Biochemist: A cysteine sits on a helix beside an exposed strand in our target, a ribosomal L7Ae/L30e/S12e/Gadd45 family protein from Erysipelotrichaceae.

Target: MDRWQSTLGLAMRARKVVMGDALLKCIQKGQACLVILADDCGENQRKKITDKCAFYHVPLMRVESGAMIDAAVGKSNRKAAAIIDQGFAKTIQSYMKG

Starting nanobody: EVQLVESGGGLVQPGGSLRLSCAASGRTLSDYATAWFRQAPGQEREFVAGISGSGGTTLYADSVRGRFTNSRDNSKNTLYLQMNSLRAEDTAVYYCAAVYGAFKYGLSSGSSYDYWGQGTLVTVSS

Backbone model:
Amino acid sequence: MDRWQSTLGLAMRARKVVMGDALLKCIQKGQACLVILADDCGENQRKKITDKCAFYHVPLMRVESGAMIDAAVGKSNRKAAAIIDQGFAKTIQSYMKG
Amino acid sequence: EVQLVESGGGLVQPGGSLRLSCAASGRTLSDYATAWFRQAPGQEREFVAGISGSGGTTLYADSVRGRFTNSRDNSKNTLYLQMNSLRAEDTAVYYCAAVYGAFKYGLSSGSSYDYWGQGTLVTVSS
Repeated sequence: MDRWQSTLGLAMRARKVVMGDALLKCIQKGQACLVILADDCGENQRKKITDKCAFYHVPLMRVESGAMIDAAVGKSNRKAAAIIDQGFAKTIQSYMKG
Repeated sequence: EVQLVESGGGLVQPGGSLRLSCAASGRTLSDYATAWFRQAPGQEREFVAGISGSGGTTLYADSVRGRFTNSRDNSKNTLYLQMNSLRAEDTAVYYCAAVYGAFKYGLSSGSSYDYWGQGTLVTVSS
């Protein structure tokens, strides 16, 4: 499991991750410091999330599949996650960049 | 919304060079991952080169590595693809594509990109 996934798991256990129906509102409220979006997310939902991130200037990082998110948070069928803590968000971004 | 317009395609002899441009409007490309794809007749669209949104990292398909140079001029909101040592198998319609966000590695799947240009034809023939 990659280091960004381990960090997402820690953030999840610290209750700093928002998923599911609350995710778009989290972005709108300015709470999201980073959104992780799976490339295999449904086209309609993927566009909604990307448009919201672009509008509210929330950093968005793409990952290959929802399975990578599932593995990190111990869930199934998760295609997106918002990190609401700047420390975790910056750490994850550092592992995704070169 | 992002609108993309390619230009610079044409007829060129083998061994020649062309420079393709992709002008973007609506949004600045600095927050977007961008890529060039191409499609030859009877073939699936294939990845040529990409730039990640956050780091400026460039990836190349093996078939073009060393011959093509992908770049971006943020002041002009324009992507460029410098194509050198062109071969007959480079004949294709070339498309630029963009999507908001950053990728650790370049994405080679066309389904990952939200915005597409209409394409510019490059023909490499004697």

Structural biologist: All structures and outcomes here are predicted, not measured. Numbering runs sequentially along each chain, and edits are always to the binder.

Biochemist: In CDR3, Y100 rests against target C53, A54 and L60 and hydrogen-bonds to V58's backbone. How would binding shift with Y to I at position 100?

Structural biologist: It would likely weaken sharply. No reliable pose emerges; isoleucine presumably cannot replace the ring and hydroxyl.

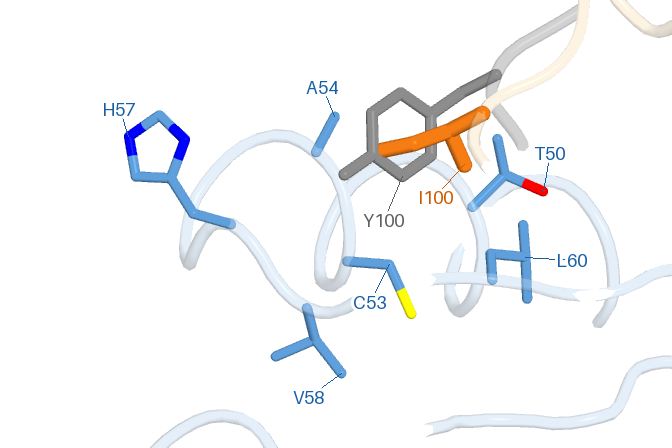
Y to I at position 100, with the old side chain gray, the new orange, and target residues including C53, A54 and L60 blue. Here and below, any dashes link polar atoms that lie close in one sampled model; a bond that most other predictions lack is treated as absent in the text.

Biochemist: Binder D114 forms a salt bridge with target R46. Is D to I at position 114 harmful or helpful?

Structural biologist: Very harmful, the prediction suggests. The pose becomes uncertain, perhaps from losing the charge or adding a greasy, branched group.

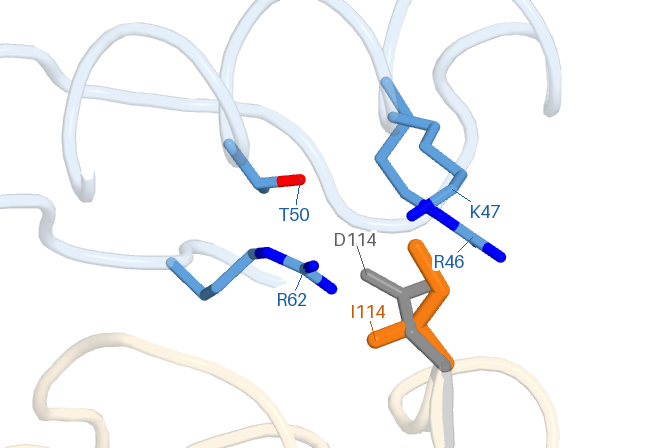
D to I at position 114, overlaid on the earlier pose near target R46.

Biochemist: Binder F103 lies against target R62, and binder S112 hydrogen-bonds to target D39. Rank F to L at position 103 plus S to V at position 112 against the current lead.

Structural biologist: The lead is predicted to bind more strongly. Both keep their partners, but valine cannot make serine's hydrogen bond, a possible cause.

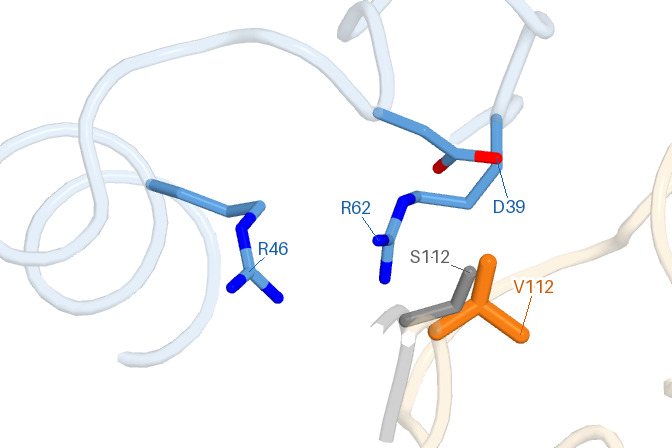
S to V at position 112, near target D39.

Biochemist: Binder G101 grazes target L60. Is G to H at position 101 an upgrade?

Structural biologist: No, a large predicted downgrade, without a dependable pose. The loop may need glycine's smallness or flexibility.

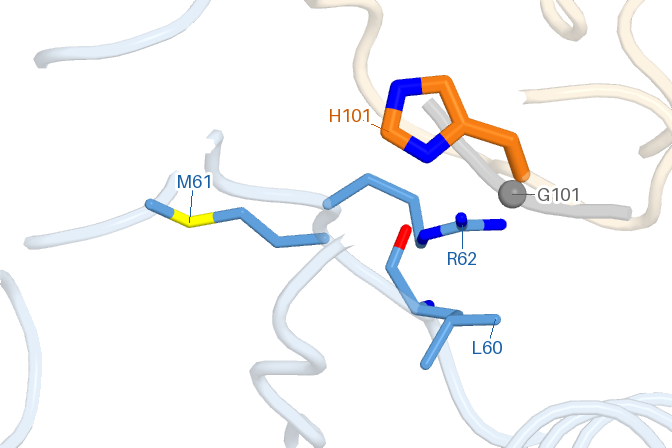
G to H at position 101, near target L60, M61 and R62.

Biochemist: Binder A102 makes backbone hydrogen bonds with target L60 and R62. Does A to G at position 102 make a better binder?

Structural biologist: No, they are predicted to be on par, so alanine stays. The bonds persist, needing no side chain.

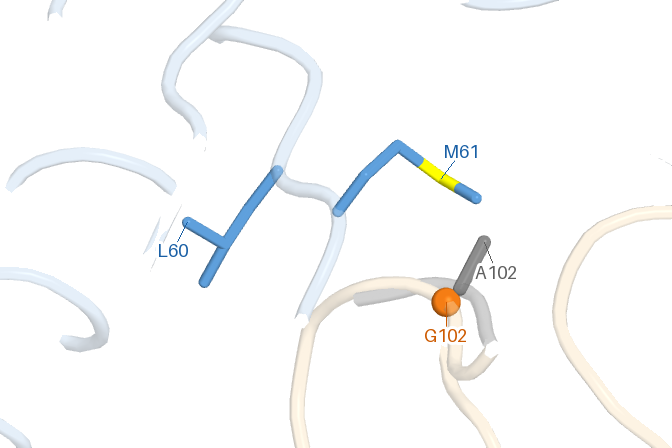
A to G at position 102, near target L60 and M61.

Biochemist: How would binding shift with A to F at position 102, on that same backbone pairing, plus S to R at position 109, which lacks a steady contact?

Structural biologist: It is predicted to strengthen, making this the current lead. The pairing holds, and binder R109 forms a salt bridge with target D39. Either edit could be responsible.

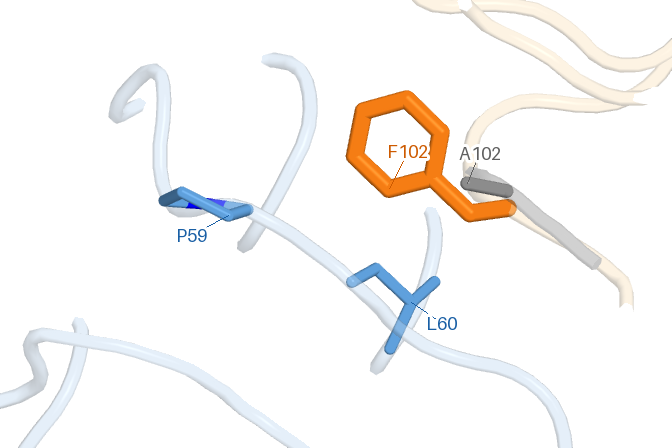
A to F at position 102, near target P59 and L60.

Biochemist: Binder F102 pairs with that strand, and binder G106 brushes target D39. Is F to L at position 102 with G to A at position 106 harmful or helpful?

Structural biologist: Very harmful, as modelled. Alanine still brushes D39, but leucine trades the pairing for packing against target R62, which binder F103 loses. The loop may be displaced by either edit.

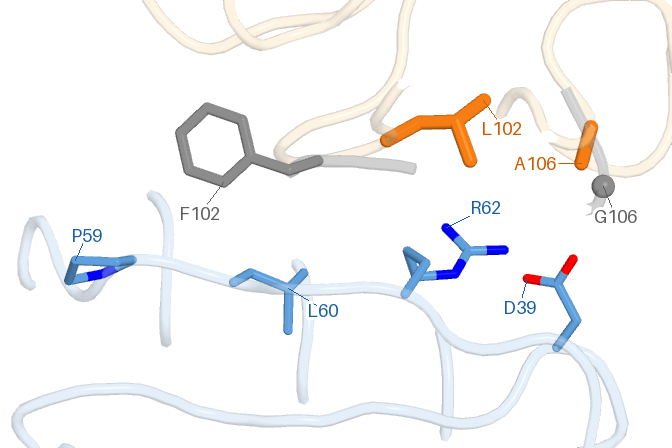
F to L at position 102 and G to A at position 106, near target D39, L60 and R62.

Biochemist: Binder Y100 keeps its packing and now bonds to the backbones of target C53 and V58; binder S111 skims target R46. Rank Y to L at position 100 plus S to R at position 111 against the current lead.

Structural biologist: The lead is computed to be far stronger. The variant has no trustworthy pose, plausibly from losing tyrosine, though arginine may contribute.

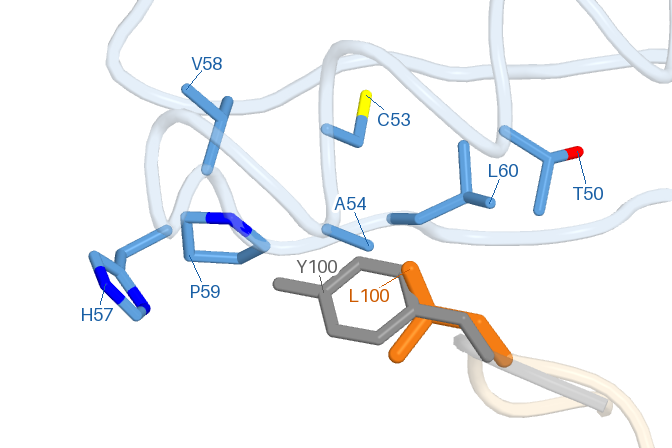
Y to L at position 100, near target C53, A54 and V58.

Biochemist: Is Y to T at position 100 with R to K at position 109 an upgrade? That replaces the same tyrosine and target D39's salt-bridge partner.

Structural biologist: No, a steep predicted downgrade, with no convincing placement. Threonine's hydroxyl probably cannot reach as far as tyrosine's, although lysine's effect isn't separable.

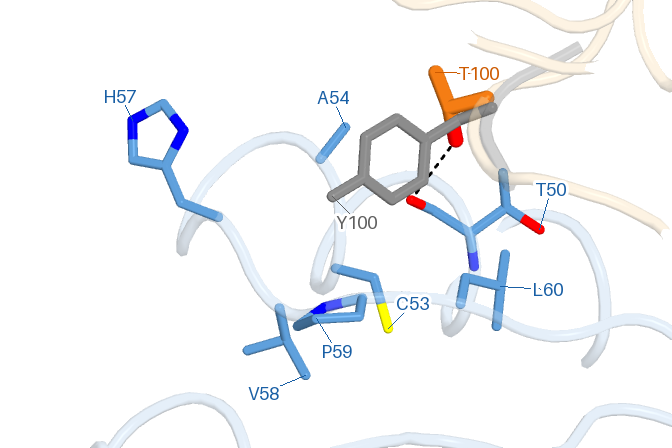
Y to T at position 100, near target C53, V58 and L60.

Biochemist: Binder F103 leans on target R62. Does F to L at position 103 alone make a better binder?

Structural biologist: Yes, by prediction, and it becomes the current lead. Leucine keeps that contact, and binder S54 in CDR2 gains a backbone hydrogen bond to target K97. The earlier setback with this edit may reflect its valine companion or the different background.

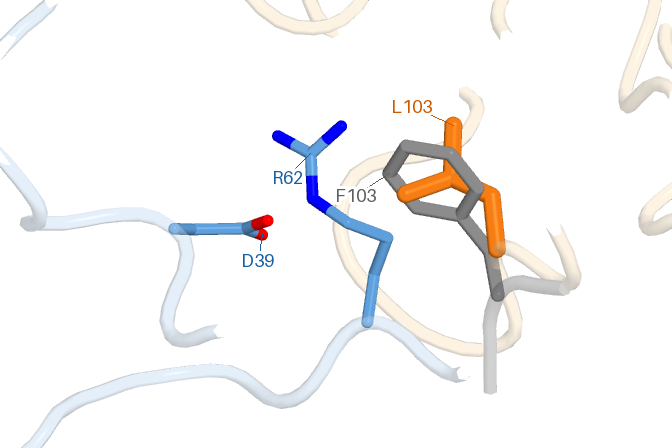
F to L at position 103, near target D39 and R62.

Biochemist: With binder S54 bonded to target K97 and binder S111 skimming target R46, how would binding shift with S to E at position 54 and S to G at position 111?

Structural biologist: It would likely weaken. Glutamate finds no stable partner, and the pose moves. Binder K104 gains target R62 and V63 but loses its bond to M96. Binder L107 meets target D39, while binder R109 loses its salt bridge and binder Y105 leaves target E64. The losses seemingly outweigh the gains.

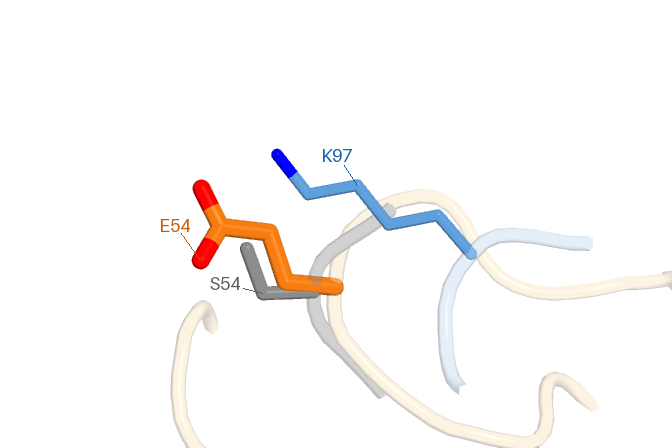
S to E at position 54, near target K97.

Biochemist: Binder D114 still pairs with target R46. Is D to S at position 114 harmful or helpful?

Structural biologist: Neither, by prediction, so aspartate stays. Serine makes no lasting contact, so the bridge looks dispensable here. Isoleucine's penalty may reflect its hydrophobic bulk, or a design that lacked binder R109.

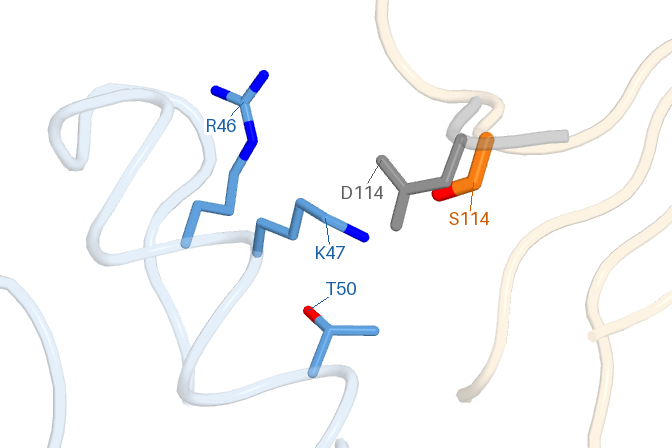
D to S at position 114, near target R46, K47 and T50.

Biochemist: Binder R27, in CDR1, and K104 hydrogen-bond to the backbones of target A54 and M96, respectively. Rank R to K at position 27 plus K to S at position 104 against the current lead.

Structural biologist: The variant is predicted to be stronger and becomes the current lead. Lysine only grazes target A54 and F55. Serine pairs backbones with target R62, adds another bond to that backbone and touches M96. Binder Y105 gains a hydrogen bond to target D39 and packing against D39 and R62. Serine may let the loop settle closer, though neither edit is isolated.

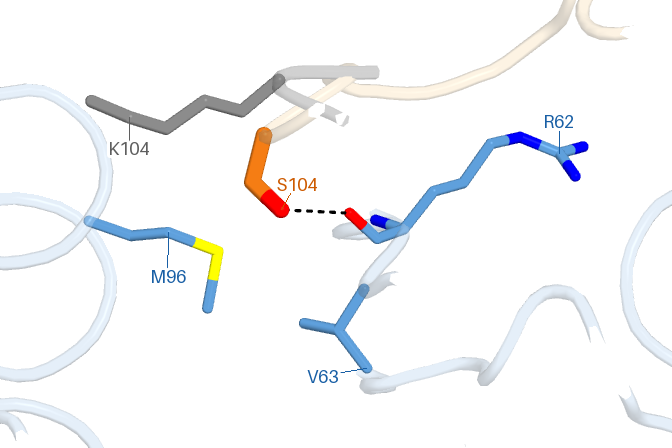
K to S at position 104, near target R62, V63 and M96.

Biochemist: Binder Y100 now also has a backbone bond to target R62, and binder G101 still grazes target L60. Is Y to M at position 100 with G to V at position 101 an upgrade?

Structural biologist: No, a major predicted downgrade, with no credible pose. Losing the ring, crowding the glycine position, or both could explain it.

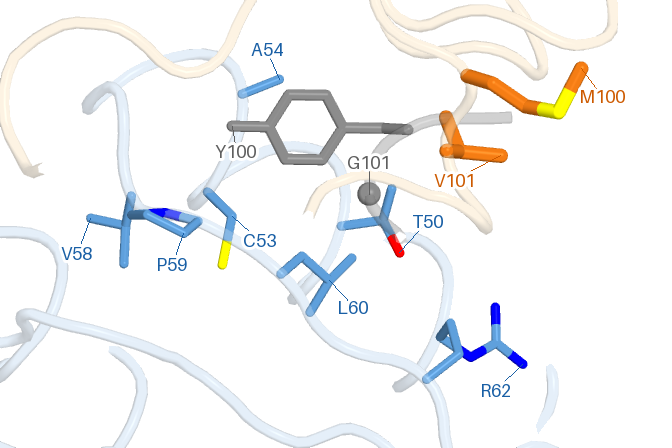
Y to M at position 100 and G to V at position 101, near target C53, L60 and R62.

Biochemist: Does G to K at position 101, beside target L60, with L to I at position 103, against target R62, make a better binder?

Structural biologist: No, a far poorer one is predicted, its placement unresolved. That fits a need for glycine, although isoleucine's branching could also hurt.

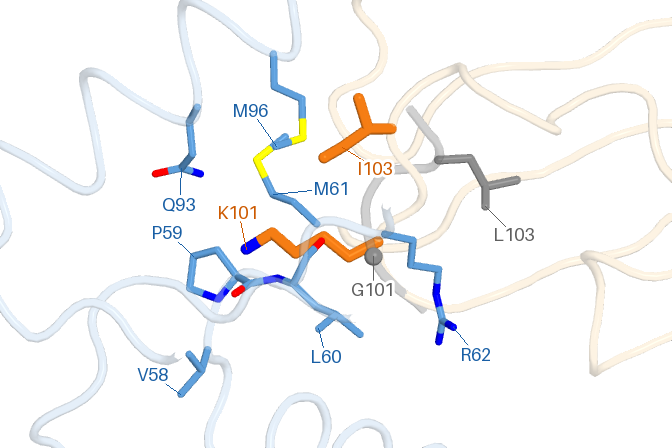
G to K at position 101 and L to I at position 103, overlaid on the earlier pose near target L60 and R62.

Biochemist: Besides its strand pairing, binder F102 now nestles against target M61 and K97. How would binding shift with F to L at position 102 alone?

Structural biologist: It would likely weaken greatly. Leucine keeps the pairing but touches target M96 instead. Binder S54 loses its bond to target K97, and binder S104 and Y105 lose packing against target M96 and R62, respectively. The ring may brace this arrangement, although small residues were tolerated in the starting design.

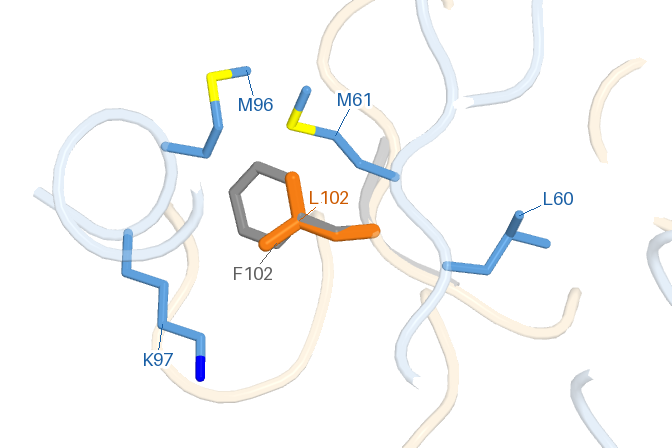
F to L at position 102, near target M61, M96 and K97.

Biochemist: Which design is best overall?

Structural biologist: The one carrying K27, F102, L103, S104 and R109, predicted to bind far better than the start, with a confidently modelled interface: EVQLVESGGGLVQPGGSLRLSCAASGKTLSDYATAWFRQAPGQEREFVAGISGSGGTTLYADSVRGRFTNSRDNSKNTLYLQMNSLRAEDTAVYYCAAVYGFLSYGLSRGSSYDYWGQGTLVTVSS

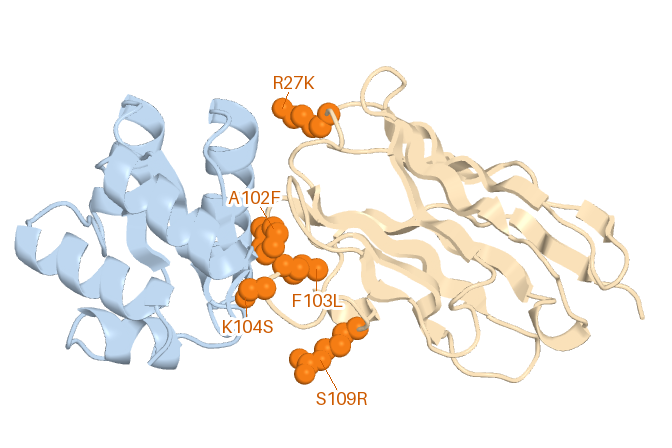
The final complex, with the target pale blue, the binder pale orange and changed side chains as orange spheres.

Biochemist: What does this target want from a binder?

Structural biologist: The predictions favor a CDR3 whose backbone pairs with target L60 and R62. On the binder, they favor tyrosine at 100 for packing and hydrogen bonding around target C53, glycine at 101, an aromatic ring at 102, leucine at 103 and probably a small polar residue at 104. Binder Y105 and possibly R109 suit the acidic target D39, while binder S54 reaches target K97. The predictions argue against replacing binder Y100 or G101, and against leucine at 102 or isoleucine at 114.